# Nanobody design against a pyrin domain-containing protein from Pomacentridae

Target sequence: MTTPKEILLRTLEELGKEEFDKFKWYLNQEGVLEDFKSIPKSRLEDANRVNTVDQMVQINGTTNAIKVTEKVLMKMNKIELVRKISRTIKECTGK

Starting nanobody, numbered sequentially along the chain: EVQLQASGGGLVQAGGSLRLSCAASGSVLAFLYEAWYRQSPGKERELVAKSVFGDTTYADSVKGRFTISNDAAKNTVDLQMNSLKPEDTAVYYCNALMYIEDSSDYSAVDVWGQGTQVTVSS

Co-folded model of the target and the binder:
């Protein structure tokens, strides 16, 4: 059974270096994600994809880490990645 | 099990207008993505209009003629199509990524409506 952290990691692995840096930039922005805690720059600036997933889960919890990822990806016009998350979650939960 | 019901298609003369509507069944908490796509025979499905957090984007072929909007009270995503051309003839599909109330899912659900035919005669 694929875990939520594994789903998020695979998702971030689809991003190239520049895109991943922009993703981290969004995670640090106050107010952009409304209902979610921003992640301090010190926790992100040297973080690789695994570290970033861990930070998202640690700061916002697993359910919110998925929603944060989806919202940031939508702001980055990565609709197909969000669809893939949706599909993968459905397969893992049987919904 | 959320469904999207598309309506408003039909036959119209070139230069005319149609309004497509797409209604969600169920309790929607939020939309991440709302869009209309179309598909002509022998072609791949193409994006016509989308809305992401209120930011709208249109295919070049429809810019200035089509308007995507939503009605939060009715839980609908609408596509107003003006100055229609024969080239707009296609089956139109609505799509949404949305968070649903009373779901154990922590992810948005990806839902597609059934197509509605738009035919524009010259």
């Amino acid at each position: 059974m694929t875990t939520p952290k594994e789903i998020l990691l695979r998702t971030l692995e689809e991003l190239g270096k520049e895109e991943f840096d922009k993703f981290k930039w969004y995670l640090n922005q106050e107010g952009v994600l409304e209902d979610f805690k921003s992640i301090p720059k010190s926790r992100l600036e040297d973080a690789n994809r695994v570290n970033t997933v861990d930070q998202m889960v640690q700061i916002n919890g697993t359910t919110n880490a998925i929603k944060v990822t989806e919202k940031v990806l939508m702001k980055m016009n990565k609709i197909e990645l969000v669809r893939k998350i949706s599909r993968t979650i459905k397969e893992c939960t049987g919904k | 099990e959320v469904q999207l019901q598309a309506s408003g298609g039909g036959l119209v003369q070139a230069g005319g207008s149609l309004r497509l509507s797409c209604a969600a069944s169920g309790s929607v908490l939020a939309f991440l993505y709302e869009a209309w796509y179309r598909q002509s025979p022998g072609k791949e499905r193409e994006l016509v209009a989308k809305s992401v957090f209120g930011d709208t984007t249109y295919a070049d072929s429809v810019k200035g003629r089509f308007t995507i909007s939503n009605d939060a009270a009715k839980n609908t995503v609408d596509l107003q199509m003006n100055s229609l051309k024969p080239e707009d003839t296609a089956v139109y599909y609505c799509n949404a990524l949305m968070y649903i109330e009373d779901s154990s899912d922590y992810s948005a659900v990806d839902v597609w409506g059934q197509g509605t035919q738009v035919t524009v005669s010259s």

All structures and binding outcomes here were computed, and none was checked by experiment.

## CDR3 and the target helices

The first mutant changed binder aspartate 110 to glutamine, and its predicted binding trailed far behind that of the starting design. Asp110 had packed against target Arg83 and formed a salt bridge with it. Neutral glutamine could not supply that charge pairing, which may explain why no reliable pose emerged.

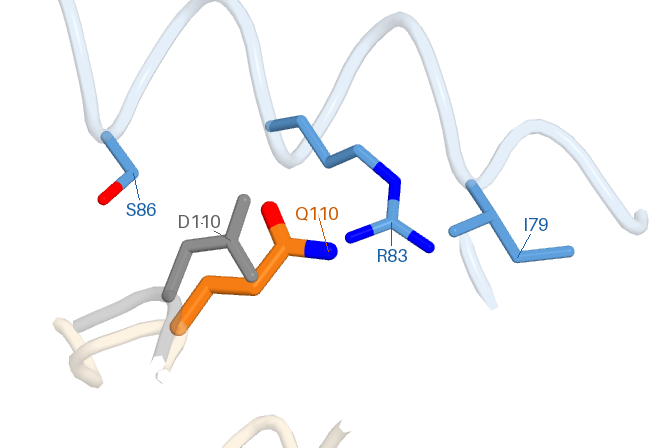
Aspartate 110 (gray) to glutamine (orange), laid onto the earlier pose, with target Ile79, Arg83 and Ser86 (blue). The close-ups each come from a single predicted structure, whose polar contacts are dashed; the description keeps to bonds found in a majority of the models.

Changing aspartate 105 to glutamate was expected to leave binding about as it was. Asp105 only grazed target Thr93 and Lys95, and the longer glutamate, with the same charge, grazed Lys95 alone. The starting sequence remained the working design.

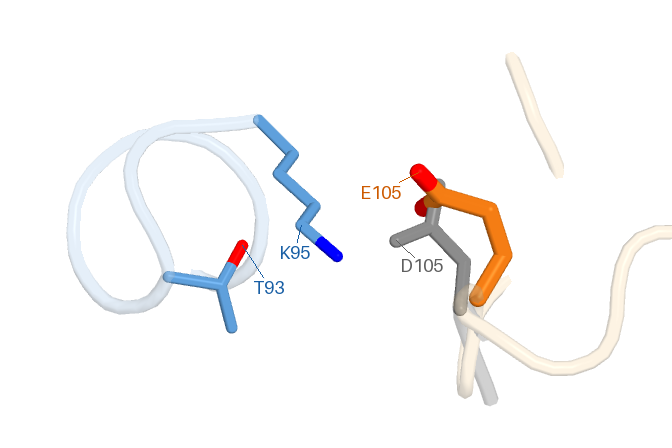
Aspartate 105 to glutamate, with target Thr93 and Lys95.

With tyrosine 106 changed to isoleucine, the binder ranked far below the working design in predicted binding. Tyr106 had rested against target Thr63, Ile66 and Ile89, and the mutant could not be placed with confidence. Isoleucine kept a hydrophobic character but probably lacked the reach to span this patch.

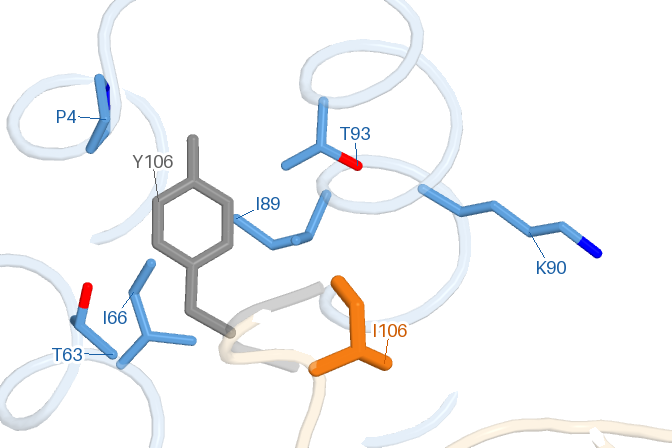
Tyrosine 106 to isoleucine, with target residues including Thr63, Ile66 and Ile89.

When aspartate 110 was changed to isoleucine, modelled binding got far worse. A hydrocarbon side chain could not form the salt bridge to target Arg83, and the pose was uncertain. Both a polar and a nonpolar replacement had now fared badly, suggesting that the negative charge mattered.

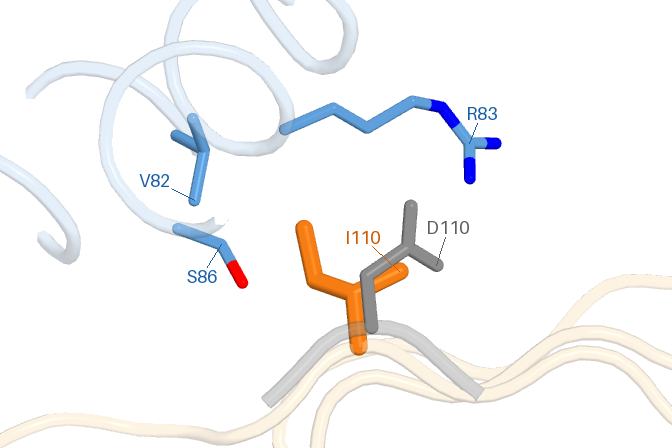
Aspartate 110 to isoleucine, laid onto the earlier pose, with target Val82, Arg83 and Ser86.

The serine 107 to methionine mutant was predicted to bind far less tightly than the working design. Ser107 had hydrogen-bonded to target Glu70 while lying against Ile89. Methionine removed the hydroxyl and added bulk, and either could account for the lack of a dependable pose.

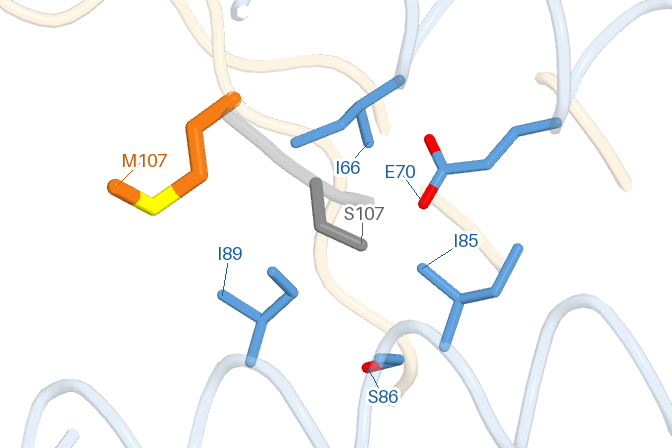
Serine 107 to methionine, laid onto the earlier pose, with target Glu70, Ser86 and Ile89.

According to the prediction, changing alanine 108 to serine made the binder much worse at holding the target. The backbone of Ala108 had hydrogen-bonded to target Glu70 and Ser86, and the mutant had no convincing placement. Serine retained those backbone groups, so the contacts alone did not explain so large a loss.

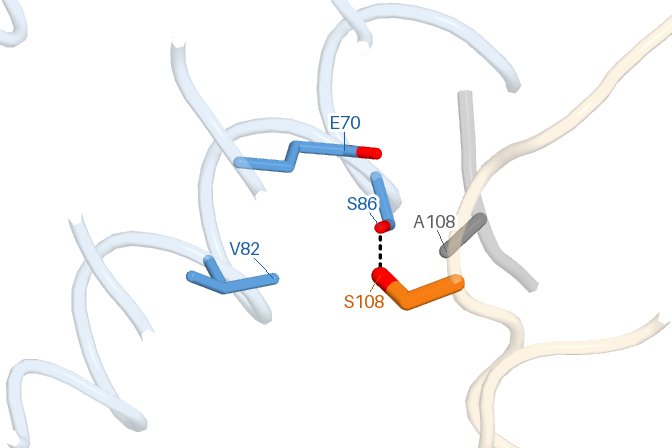
Alanine 108 to serine, with target Glu70, Val82 and Ser86.

For the serine 107 to histidine mutant, computed binding fell far short of the working design's. No trustworthy pose was found. In this sequence context, the ring may have been unable to replace the short hydrogen bond from serine to target Glu70.

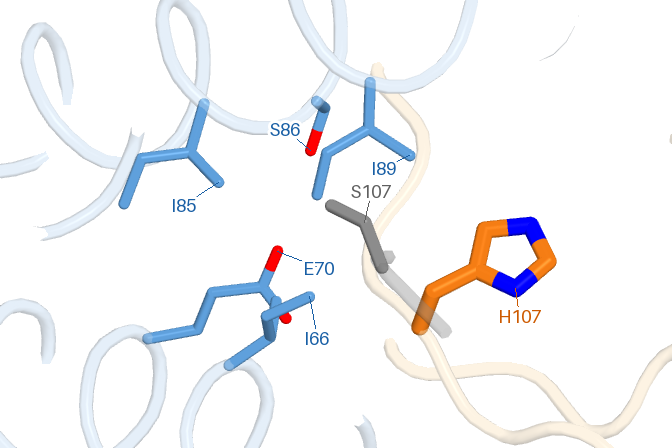
Serine 107 to histidine, with target Ile66, Glu70, Ser86 and Ile89.

Changing alanine 108 to asparagine was expected to weaken binding greatly. As with serine, a larger, polar side chain left the pose in doubt. The binder's backbone probably needed a very close approach to target Glu70 and Ser86, which a methyl group allowed. The working design was still the starting sequence.

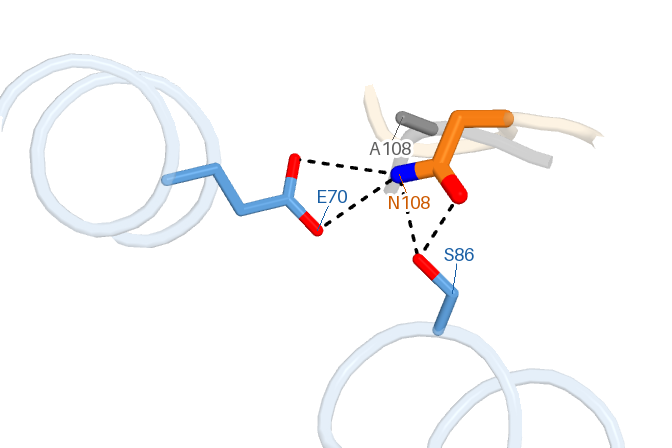
Alanine 108 to asparagine, with target Glu70 and Ser86.

## CDR2 and the surface around target Met74

With phenylalanine 53 changed to glutamate, the binder ranked alongside the working design in predicted binding. Phe53 had packed against target Lys71, Met74 and Lys75, whereas glutamate formed a salt bridge with Lys71. Binder Leu97 also picked up contact with target Ile79. The gains apparently offset the lost packing, and the change was not kept.

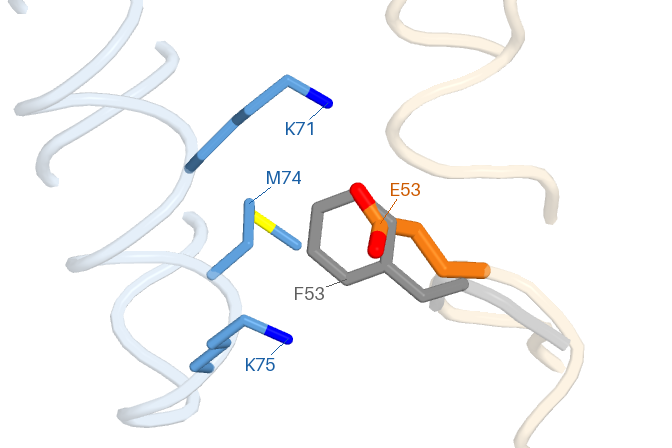
Phenylalanine 53 to glutamate, with target Lys71, Met74 and Lys75.

When phenylalanine 53 was changed to leucine, modelled binding got better. Leucine stayed against target Met74 and Lys75, while both this position and binder Leu32 lost their packing with target Lys71. The smaller side chain may have fitted more comfortably, though no new contact explained the gain. This mutant became the working design.

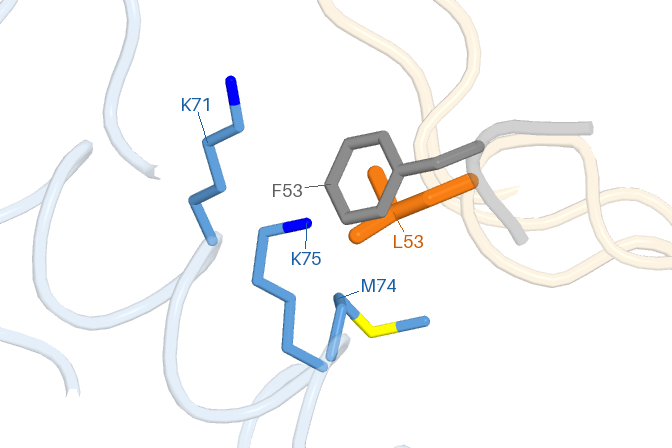
Phenylalanine 53 to leucine, with target Lys71, Met74 and Lys75.

The valine 52 to leucine mutant was predicted to bind less tightly than the working design. Valine had contacted target Met74, and leucine also reached Asn77 and Ile79. Touching more residues did not help, perhaps because the longer side chain crowded the surface or shielded polar Asn77 from water. Val52 stayed.

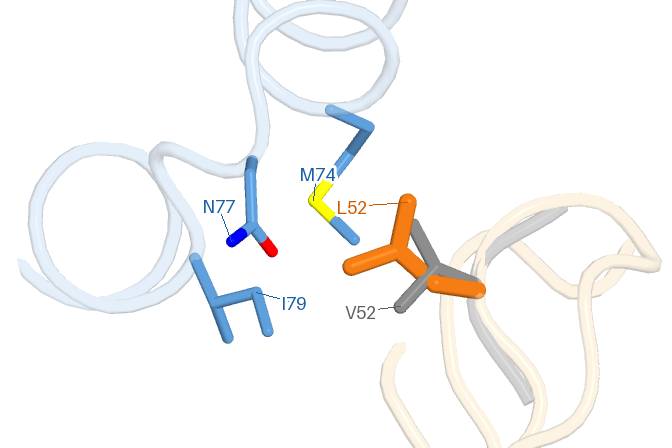
Valine 52 to leucine, with target Met74, Asn77 and Ile79.

## CDR3 from target Lys95 to Glu70

According to the prediction, changing aspartate 105 to tyrosine made the binder better at holding the target. In the working design Asp105 only brushed target Ile89 and Thr93, whereas tyrosine packed against Lys95, plausibly because its ring suited lysine's long hydrocarbon stem.

The rest of the loop adjusted too. Binder Ser104 gained a hydrogen bond to target Lys95, binder Tyr99 gained one to the backbone of target Lys67, and binder Tyr106 traded target Thr63 for Thr93. Tyr105 was carried forward with Leu53.

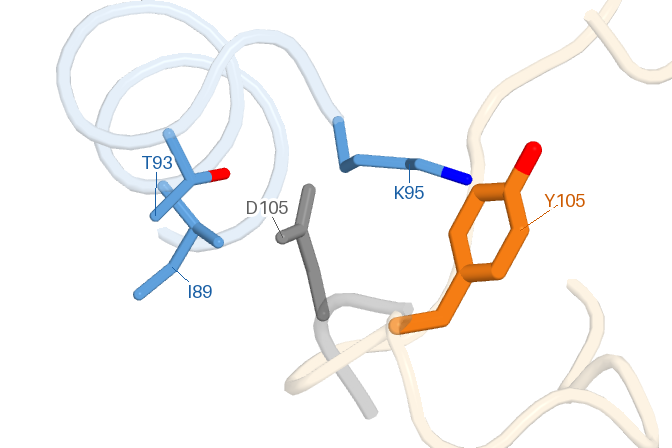
Aspartate 105 to tyrosine, with target Ile89, Thr93 and Lys95.

For the tyrosine 99 to glycine mutant, predicted binding lagged far behind the working design's. Tyr99 had lain against target Lys67 and hydrogen-bonded to both its backbone and target Glu70. Glycine removed the entire side chain and probably loosened the loop, leaving no credible pose.

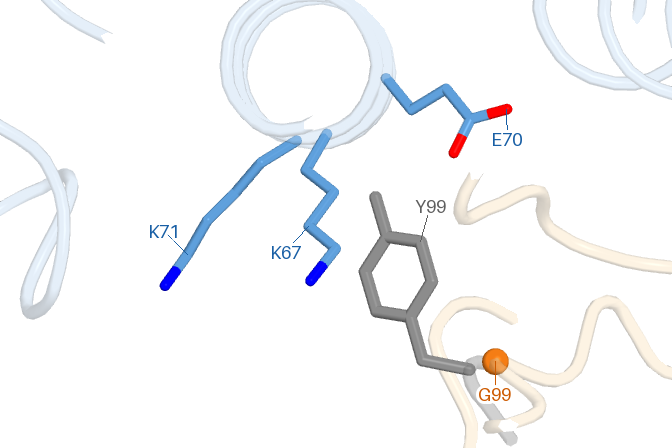
Tyrosine 99 to glycine, with target Lys67, Glu70 and Lys71.

Changing serine 107 to histidine, now alongside Leu53 and Tyr105, was expected to leave binding roughly unchanged. Histidine kept serine's contact with target Ile89 and added Ser86, while binder Tyr106 shifted from target Thr93 to Thr63 and Ile66.

The same change had been very damaging in the starting design. By this stage Ser107 no longer hydrogen-bonded to target Glu70, so there may have been less to lose, and bulk alone seemed unlikely to explain the earlier result. Serine was retained.

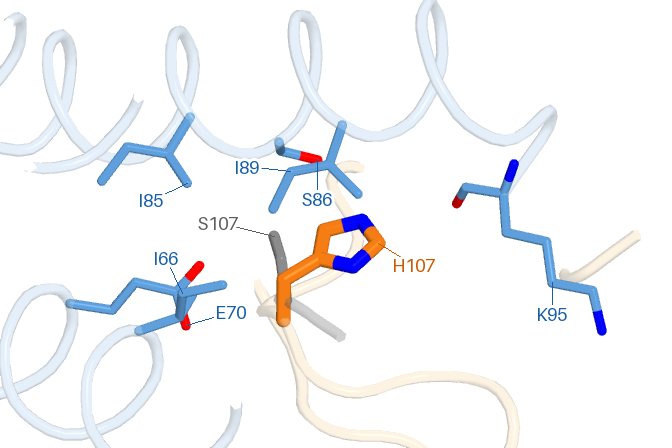
Serine 107 to histidine, with target Glu70, Ser86, Ile89 and Lys95.

## The CDR1 and CDR2 rim

With threonine 56 changed to proline, the binder ranked level with the working design in computed binding. Neither residue made a lasting contact with the target, and CDR2 apparently tolerated proline's restricted backbone here. The change was not adopted.

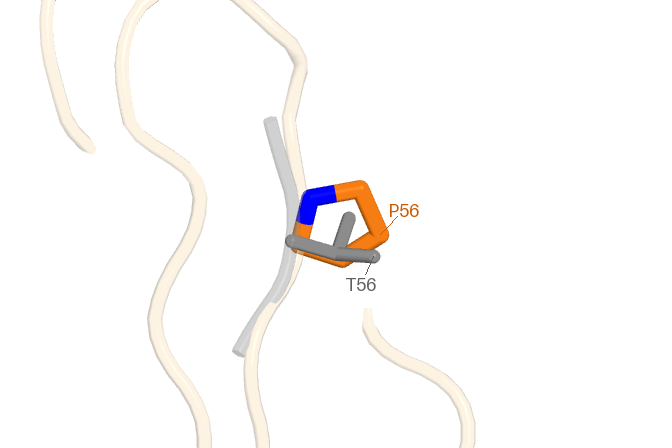
Threonine 56 to proline, with no target residue near enough to draw.

When alanine 30 in CDR1 was changed to lysine, modelled binding got worse. Alanine had made no consistent target contact, and lysine formed a salt bridge with target Glu34. Binder Tyr106 also gained packing and a backbone-to-backbone hydrogen bond with target Lys95. However, binder Ser104 lost its hydrogen bond to that lysine, binder Tyr105 lost its packing there, and binder Leu97 came off target Arg83. Those losses seemed to outweigh the gains, and Ala30 stayed.

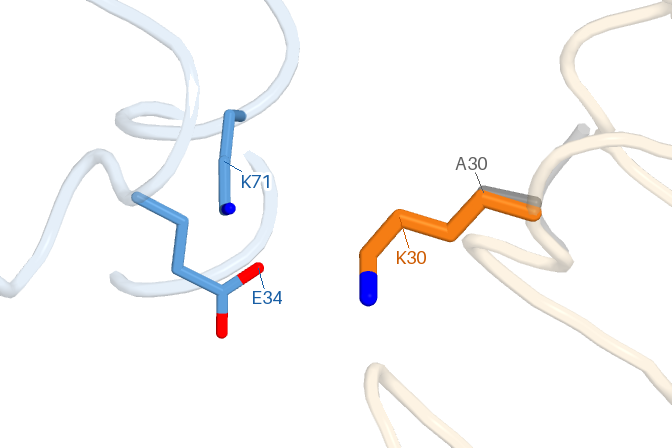
Alanine 30 to lysine, with target Glu34 and Lys71.

The threonine 57 to serine mutant was predicted to bind about as tightly as the working design. This CDR2 position had no persistent target contact before or after, so losing a methyl group presumably mattered little. Threonine was kept.

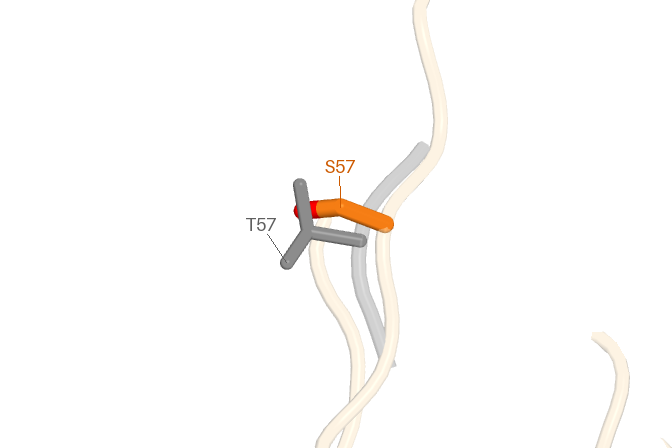
Threonine 57 to serine, with no target residue near enough to draw.

## CDR3 beside target Lys67

According to the prediction, changing tyrosine 99 to tryptophan made the binder better at holding the target. Tryptophan preserved the packing against target Lys67 and a hydrogen bond to Glu70. It gave up the bond to the Lys67 backbone but reached target Phe36 and Lys71. The larger ring probably helped by covering more surface while still offering a hydrogen bond donor. The change was kept.

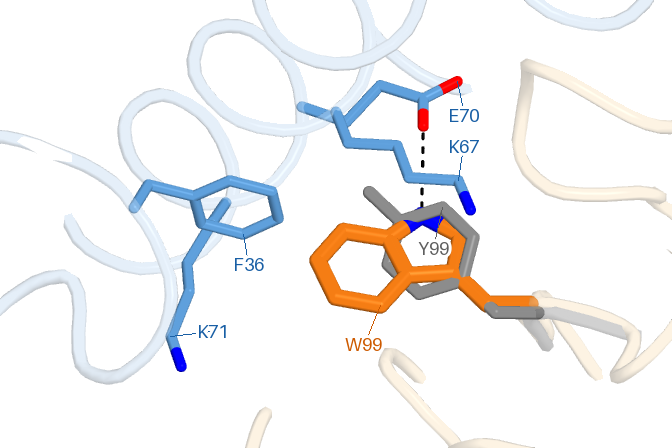
Tyrosine 99 to tryptophan, with target Phe36, Lys67, Glu70 and Lys71.

## The whole interface

The best design combined phenylalanine 53 to leucine, aspartate 105 to tyrosine and tyrosine 99 to tryptophan. Its predicted binding was far better than the starting design's, and its interface was modelled with confidence.

Final sequence: EVQLQASGGGLVQAGGSLRLSCAASGSVLAFLYEAWYRQSPGKERELVAKSVLGDTTYADSVKGRFTISNDAAKNTVDLQMNSLKPEDTAVYYCNALMWIEDSSYYSAVDVWGQGTQVTVSS

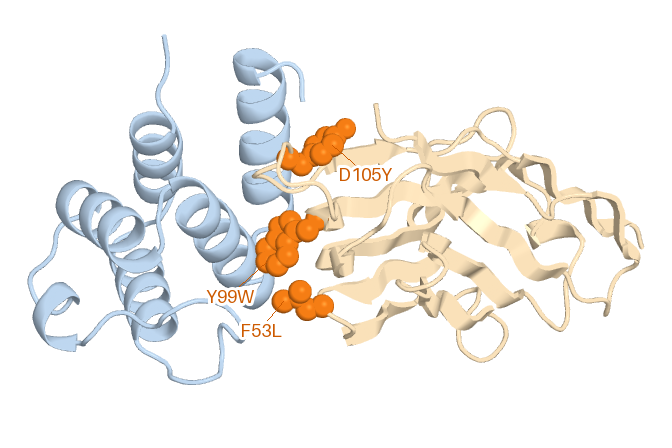
The final complex, with the target pale blue, the binder pale orange and the side chains that differ from the start as orange spheres.

The predictions favored an interface carried mainly by binder CDR3. They preferred aspartate at 110 to pair with target Arg83, and a small alanine at 108, where the backbone bonded to target Glu70 and Ser86. Aromatic side chains suited binder positions 99, 105 and 106: tryptophan at 99 between target Phe36, Lys67 and Lys71, tyrosine at 105 against target Lys95, and tyrosine rather than isoleucine at 106.

Around target Met74, where binder Leu32 and Tyr33 also packed, the predictions favored hydrophobic residues of modest size, with valine at 52 and leucine at 53. The changes tried at binder positions 56 and 57 made little difference.

The changes to avoid in the binder were neutralizing Asp110, putting larger polar residues at 108, stripping the ring from 99 or 106, and lengthening Val52. Serine was the safest choice at 107, where tolerance of histidine depended on the rest of the sequence. New salt bridges from positions 30 and 53 came at the cost of existing contacts and brought no predicted gain.